Q: What surface of the target, a PH domain-containing protein from Sphingomonadaceae, does this nanobody cover? Here are the sequences, each numbered sequentially rather than by an antibody scheme.

Target: MASDLFTFICEYEGGTYVSQVLAIDHEKALVEWATLLRKEQPIEGASDHIAQAACDELYSHIVPLTGLTGVWCWSATVMDELALVNIVRSAQPS

Starting nanobody: QVQLVESGGGLVQAGGSLRLSCAASGSIANALRMGWYRQAPGKQRELVAAIDMEDYISYADSVKGRFTLSRDNAKNTVYLQMNSLKPEDTAVYYCNVALRRAYWGQGTQVTVSS

In silico complex, binder last:
Amino acid sequence: MASDLFTFICEYEGGTYVSQVLAIDHEKALVEWATLLRKEQPIEGASDHIAQAACDELYSHIVPLTGLTGVWCWSATVMDELALVNIVRSAQPS
Amino acid sequence: QVQLVESGGGLVQAGGSLRLSCAASGSIANALRMGWYRQAPGKQRELVAAIDMEDYISYADSVKGRFTLSRDNAKNTVYLQMNSLKPEDTAVYYCNVALRRAYWGQGTQVTVSS
């Protein structure tokens, strides 16, 4: 199974956090991104909570953006604040 | 800015029903998610039900089959129909709307007597 490169652009409490994961689809990419958040802790005080939400069935639906290809939105309320994520299937180097 | 006003809470006997409403003072048409959280005394606030921009609805396992979330964009209102209420559903229920940030109502008390 070929993996695709996914770019995650996360906004939380006024900060912007950008990272990339490899996955077979955008649903698996969200789980891989959650693993990356737990490992790297890029979002001070919130990385584990956002990762937990990303693996929670209650927040599992990922919304494709109308009129676009390869772009999705995921969001969760984490510690009473919005975590807003745009997910982009990115071009990979050959 | 969006203000959220909850209504419909109250005291009800176990097995009864309540319908909660959350009226928004501004447009919620572009909300990323909307829904209800609840907080019982001494517990953390928990997500009860949420609806996203595609009208996909998620429910906590504890309320599935008993609670129904809906929205009316023309009225800028989110509803939670709560049936077959149990004493364990006793909590303050908060409306939440996610636009560019999270907006919260002040909460409405639901008390279910045995």
């Amino acid at each position: 199974m070929a993996s695709d490169l996914f770019t995650f652009i996360c906004e939380y409490e006024g900060g912007t956090y950008v990272s990339q994961v490899l996955a077979i689809d955008h649903e698996k990419a969200l789980v891989e991104w959650a693993t990356l958040l737990r490992k790297e802790q890029p979002i001070e005080g919130a990385s584990d909570h956002i990762a937990q939400a990303a693996c929670d069935e209650l927040y599992s639906h990922i919304v494709p953006l109308t009129g676009l290809t390869g772009v999705w939105c995921w969001s969760a309320t984490v510690m009473d604040e919005l975590a807003l994520v745009n997910i982009v299937r990115s071009a990979q180097p050959s | 800015q969006v203000q959220l006003v909850e209504s419909g809470g109250g005291l009800v006997q176990a097995g009864g029903s309540l319908r909660l409403s959350c009226a928004a003072s501004g447009s919620i048409a572009n909300a990323l998610r909307m829904g209800w959280y609840r907080q019982a005394p001494g517990k953390q606030r928990e997500l009860v039900a949420a609806i996203d921009m595609e009208d996909y609805i998620s429910y906590a396992d504890s309320v599935k089959g008993r609670f129904t979330l809906s929205r009316d964009n023309a009225k800028n209102t989110v509803y939670l129909q709560m049936n077959s209420l149990k004493p364990e559903d006793t909590a303050v229920y908060y409306c939440n709307v996610a636009l560019r940030r999270a907006y919260w109502g002040q909460g409405t008390q639901v008390t279910v007597s045995s």

A: It covers a loop stretch from the target's Leu58 to Pro64, and strands running from Cys73 to Leu84 with Asp80 in the turn between them. CDR2 meets the loop, CDR1 and CDR3 reach the strands, and framework residues touch both. All structures and outcomes here are model predictions, so experiments might show something different.

Q: Each mutant is compared with the baseline, the best design so far. Tell me if S58P, in CDR2, compromises binding.

A: It doesn't; it is predicted to strengthen it, and joins the baseline. The binder's Ser58 rests against the target's Leu58 and hydrogen-bonds to its backbone. Proline gives up that bond but keeps the packing, and its rigid ring may suit this nonpolar neighbour. Elsewhere, the binder's Tyr37 gains a hydrogen bond to the target's Thr77, while its Met53 loses contact with Val63.

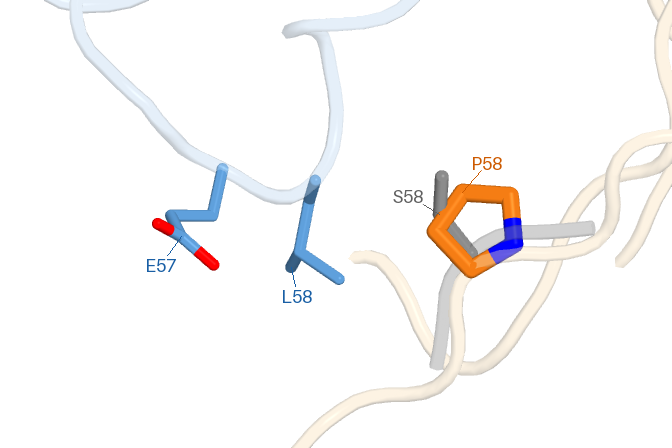
S58P beside the target's Glu57 and Leu58, with the old side chain gray, the new one orange and target residues blue. Only one of the repeated predictions is pictured each time, with dashes for its possible hydrogen bonds; the discussion ignores those that don't recur across predictions.

Q: Compare the CDR2 mutant Y56I with the baseline: which binds more tightly?

A: The baseline, by a wide predicted margin. The binder's Tyr56 lies against the target's His61, and with isoleucine no reliable pose emerges. A branched aliphatic group probably cannot replace a flat ring against histidine.

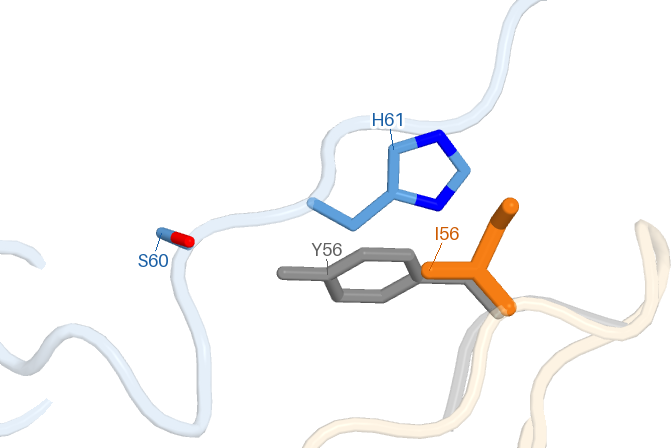
Y56I near the target's Ser60 and His61.

Q: Characterise the binding outcome of Y56D.

A: Severely impaired binding is predicted. Aspartate could in principle hydrogen-bond to the target's His61, but it lacks tyrosine's reach and broad face, and the complex becomes uncertain.

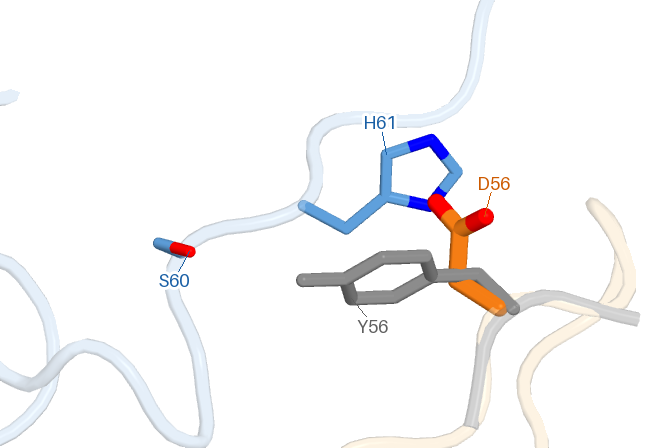
Y56D laid onto the earlier design's pose, near the target's Ser60 and His61.

Q: Is it correct to say that Y56S outperforms the baseline?

A: No; it is predicted to fall far short, again without a dependable pose. Serine offers a hydroxyl but no ring. Since nonpolar, charged and small polar replacements all fail, the aromatic contact with the target's His61 is probably what matters. Tyr56 stays.

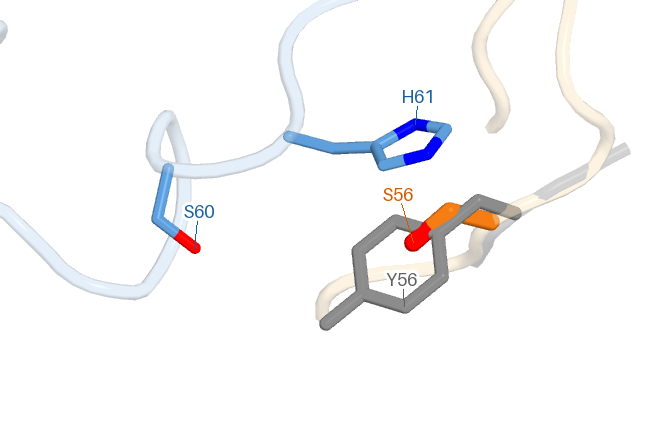
Y56S superimposed on the earlier design's pose, near the target's Ser60 and His61.

Q: Might R101S, in CDR3, be expected to bind more poorly?

A: Yes, poorer binding is expected. Arginine and serine both only graze the target's Leu82. The binder's Asp52 and Ala102 pick up packing on Val63 and Leu82 respectively, while its Tyr37 loses the bond to Thr77. Losing a positive charge near an acidic target may contribute.

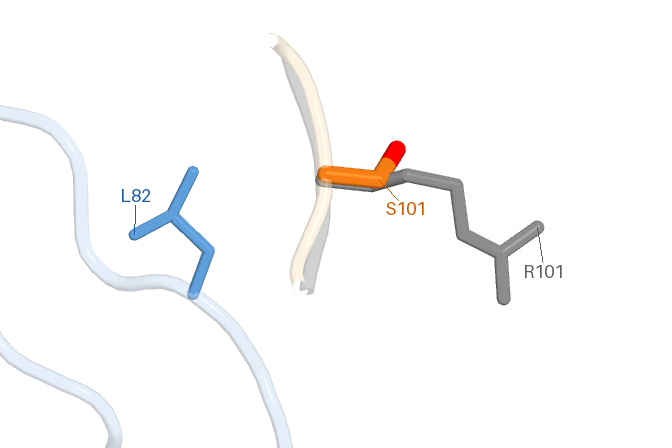
R101S near the target's Leu82.

Q: Tell me if L32Y, in CDR1, compromises binding.

A: No, it improves predicted binding and is carried forward. The binder's Leu32 packs against the target's Leu84, whereas tyrosine covers Cys73 as well. The larger ring plausibly buries more of this nonpolar strand surface. The binder's Met53 also regains Val63, and its Ala102 settles against Leu82.

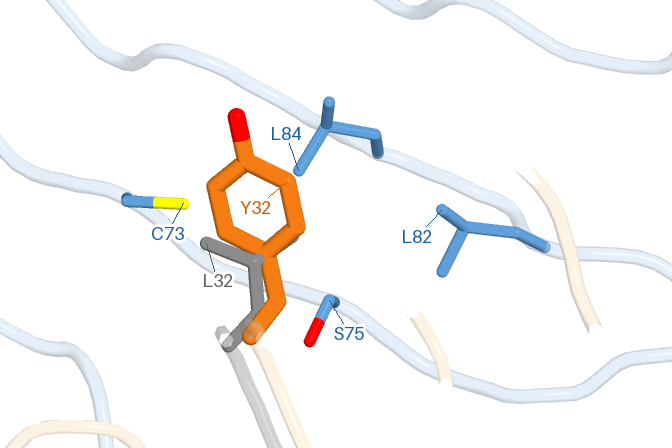
L32Y beside the target's Cys73, Ser75, Leu82 and Leu84.

Q: Between R101D and the baseline, now carrying S58P+L32Y, which binds more tightly?

A: The baseline, in the predictions. Aspartate brushes the target's Leu82 just as arginine does, so the contacts offer no explanation. Both serine and aspartate remove a positive charge, which may be useful near the target's Asp80 and Glu81, though no salt bridge appears.

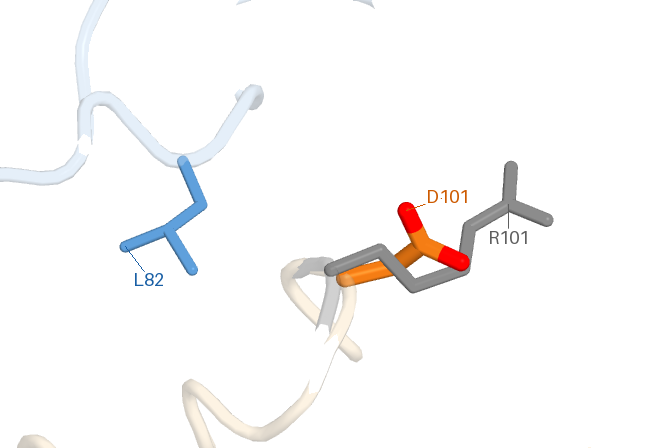
R101D near the target's Leu82.

Q: How would you characterise the outcome of Y32N?

A: Weaker predicted binding. Tyrosine's packing on the target's Cys73 and Leu84 gives way to glancing contact with those residues and Ser75. A short polar amide seems a poor cover for this patch.

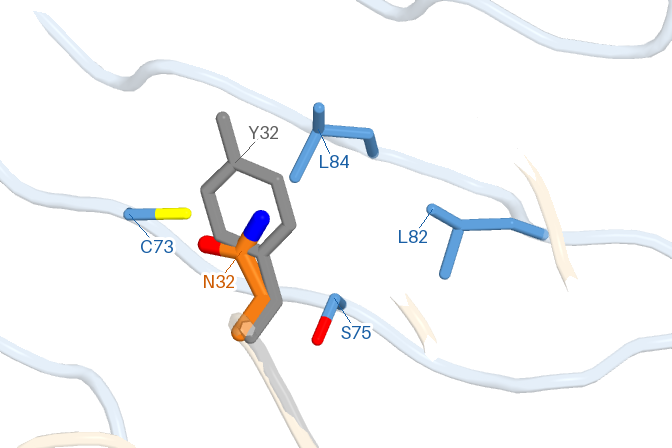
Y32N beside the target's Cys73, Ser75, Leu82 and Leu84.

Q: Would it be correct to say that Y32T beats the baseline?

A: No; it underperforms in the model. Threonine keeps the target's Leu84 but misses Cys73, as the original leucine does. Tyrosine's advantage appears to lie in spanning both, and it remains in place.

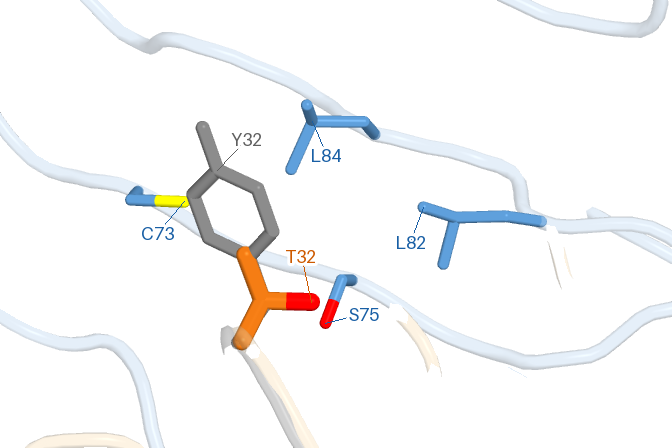
Y32T beside the target's Cys73, Ser75, Leu82 and Leu84.

Q: Might A98W, in CDR3, be expected to weaken binding?

A: Yes, much weaker binding is expected. The binder's Ala98 sits against the target's Leu82, and with tryptophan the model finds no convincing arrangement. The space probably fits a methyl group but not a bulky indole.

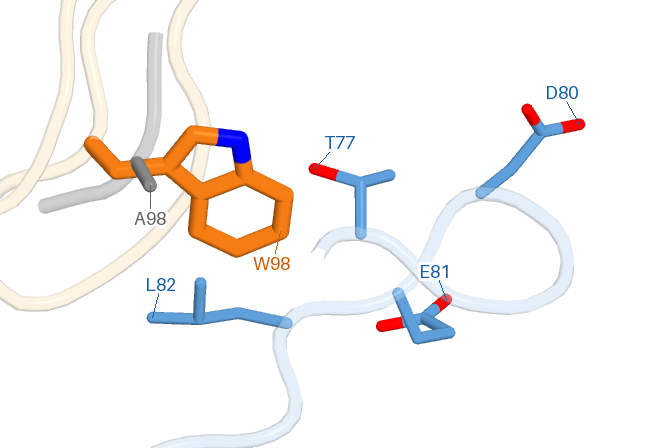
A98W by the target's Thr77, Asp80, Glu81 and Leu82.

Q: Tell me whether L99R, next along CDR3, compromises binding.

A: Yes, predicted binding suffers. Leucine and arginine each make only marginal contact with the target's Leu82, leaving the cause unclear. Adding positive charge to this loop is evidently not enough to help.

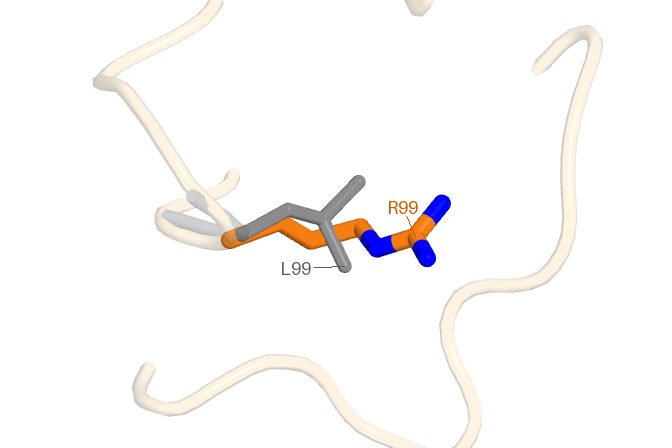
L99R, with no target residue close enough to be drawn.

Q: Compare R100E, also in CDR3, with the baseline: which binds more tightly?

A: The R100E mutant is predicted to, and it becomes the baseline. Glutamate skims the target's Leu82 much as arginine does, so direct contacts don't account for the gain. An effect on the loop's own shape is possible. Notably, a similar charge reversal at neighbouring position 101 has the opposite result.

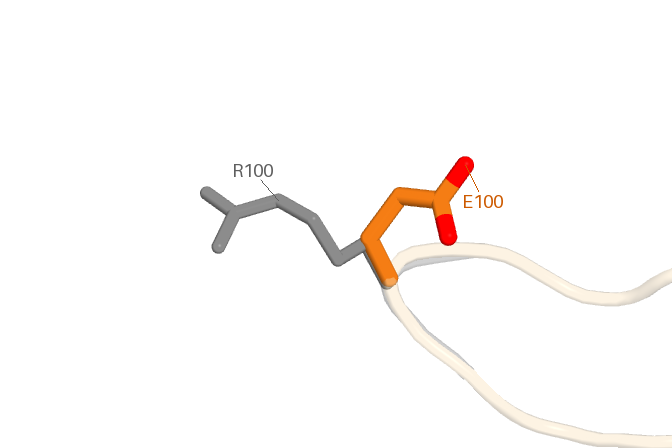
R100E, with no target residue near enough to show.

Q: Characterise the outcome of N96G, at the base of CDR3.

A: Predicted binding drops sharply. The binder's Asn96 hydrogen-bonds to the target's Thr77, while glycine makes no lasting contact. The binder also loses its Tyr37 bond to Tyr59 and its Ala102 packing on Leu82, suggesting that the asparagine helps hold the surrounding interface in place.

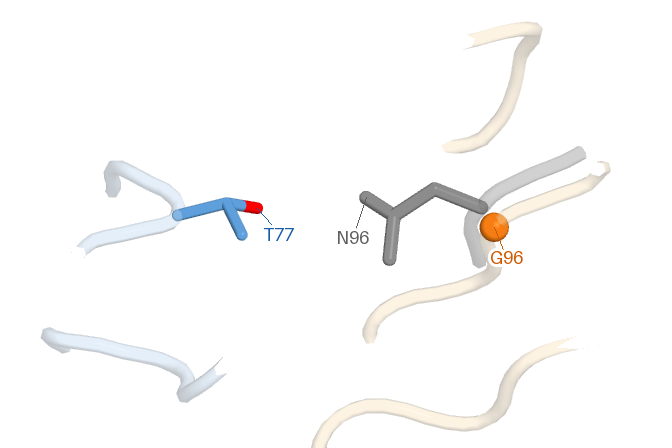
N96G near the target's Thr77.

Q: Is it correct that D52N, in CDR2, outperforms the baseline?

A: No; it is predicted to do far worse. The binder's Asp52 hydrogen-bonds to the target's His61 and packs against Val63, but the asparagine mutant has no trustworthy pose. The side chains are nearly the same size, so the carboxylate's charge or its ability to accept hydrogen bonds is the likely requirement.

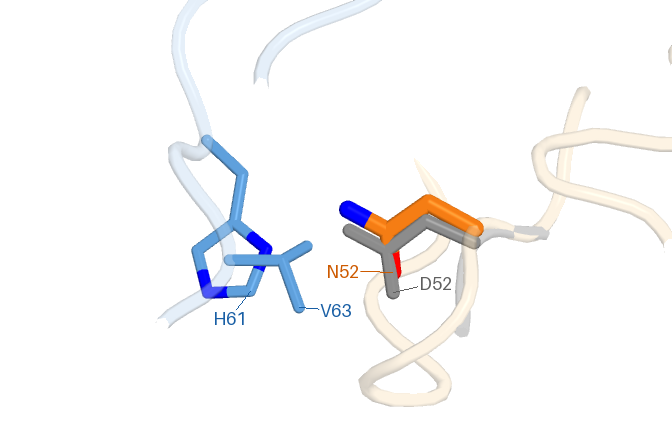
D52N laid onto the earlier design's pose, near the target's His61 and Val63.

Q: Might A102V, in CDR3, be expected to bind more poorly?

A: Yes, that is the prediction. Valine keeps alanine's contacts with the target's Glu81 and Leu82 and adds Thr77, but the binder's Ala98 loses its hold on Leu82. The extra bulk may nudge the loop away, so a new contact need not be a net gain.

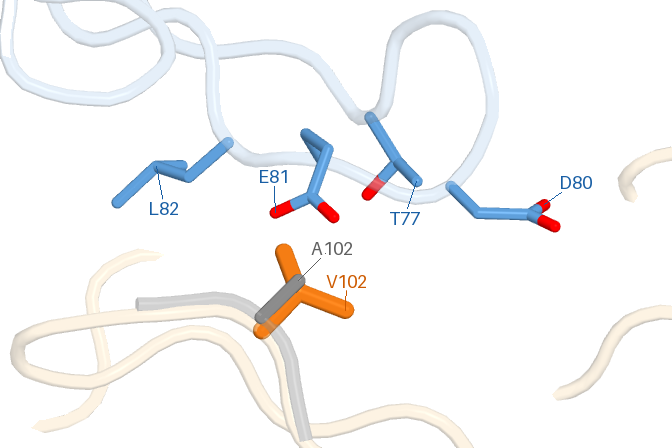
A102V by the target's Thr77, Asp80, Glu81 and Leu82.

Q: Tell me if N96I compromises binding.

A: Yes, heavily, according to the model, which cannot place this mutant with confidence. Isoleucine is close to asparagine in size but cannot hydrogen-bond to the target's Thr77 through its side chain. Together with the glycine result, this points to a need for a polar partner there.

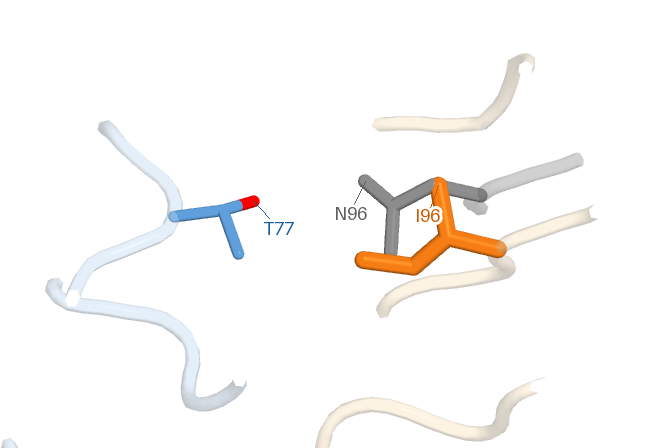
N96I near the target's Thr77.

Q: Which design comes out best overall?

A: The one carrying L32Y+S58P+R100E. Its predicted binding is far better than that of the starting nanobody, and its modelled interface is confident.

Final nanobody: QVQLVESGGGLVQAGGSLRLSCAASGSIANAYRMGWYRQAPGKQRELVAAIDMEDYIPYADSVKGRFTLSRDNAKNTVYLQMNSLKPEDTAVYYCNVALERAYWGQGTQVTVSS

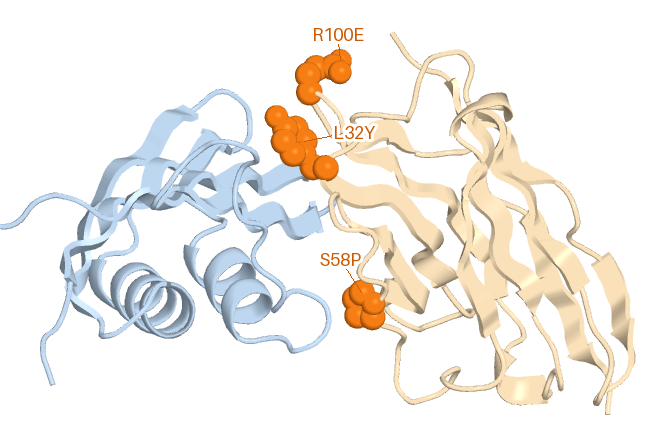
The whole final complex, with the target pale blue, the binder pale orange and the side chains that differ from the start as orange spheres.

Q: What does this target want from a binder?

A: Along the target's loop, the predictions favor an aromatic ring at binder position 56 and a carboxylate at 52, both against His61, plus proline at 58 against Leu58. On the strands, they favor a large ring at 32 spanning Cys73 and Leu84, asparagine at 96 bonding to Thr77, and small alanines at 98 and 102 against Leu82. At the CDR3 tip they prefer Leu99, Glu100 and Arg101, for reasons the contacts leave open.

Other binder residues support the modelled interface, though no swap tests them. Arg33, Tyr37 and Leu47 gather around the target's Tyr59, Met53 and Glu54 meet its Val63, and Arg45 and Trp104 hold its Asp80, the arginine through a salt bridge.

The predictions argue against removing the rings at 32 and 56, neutralising Asp52, taking the polar group from 96, adding bulk at 98 or 102, or applying one charge rule across CDR3.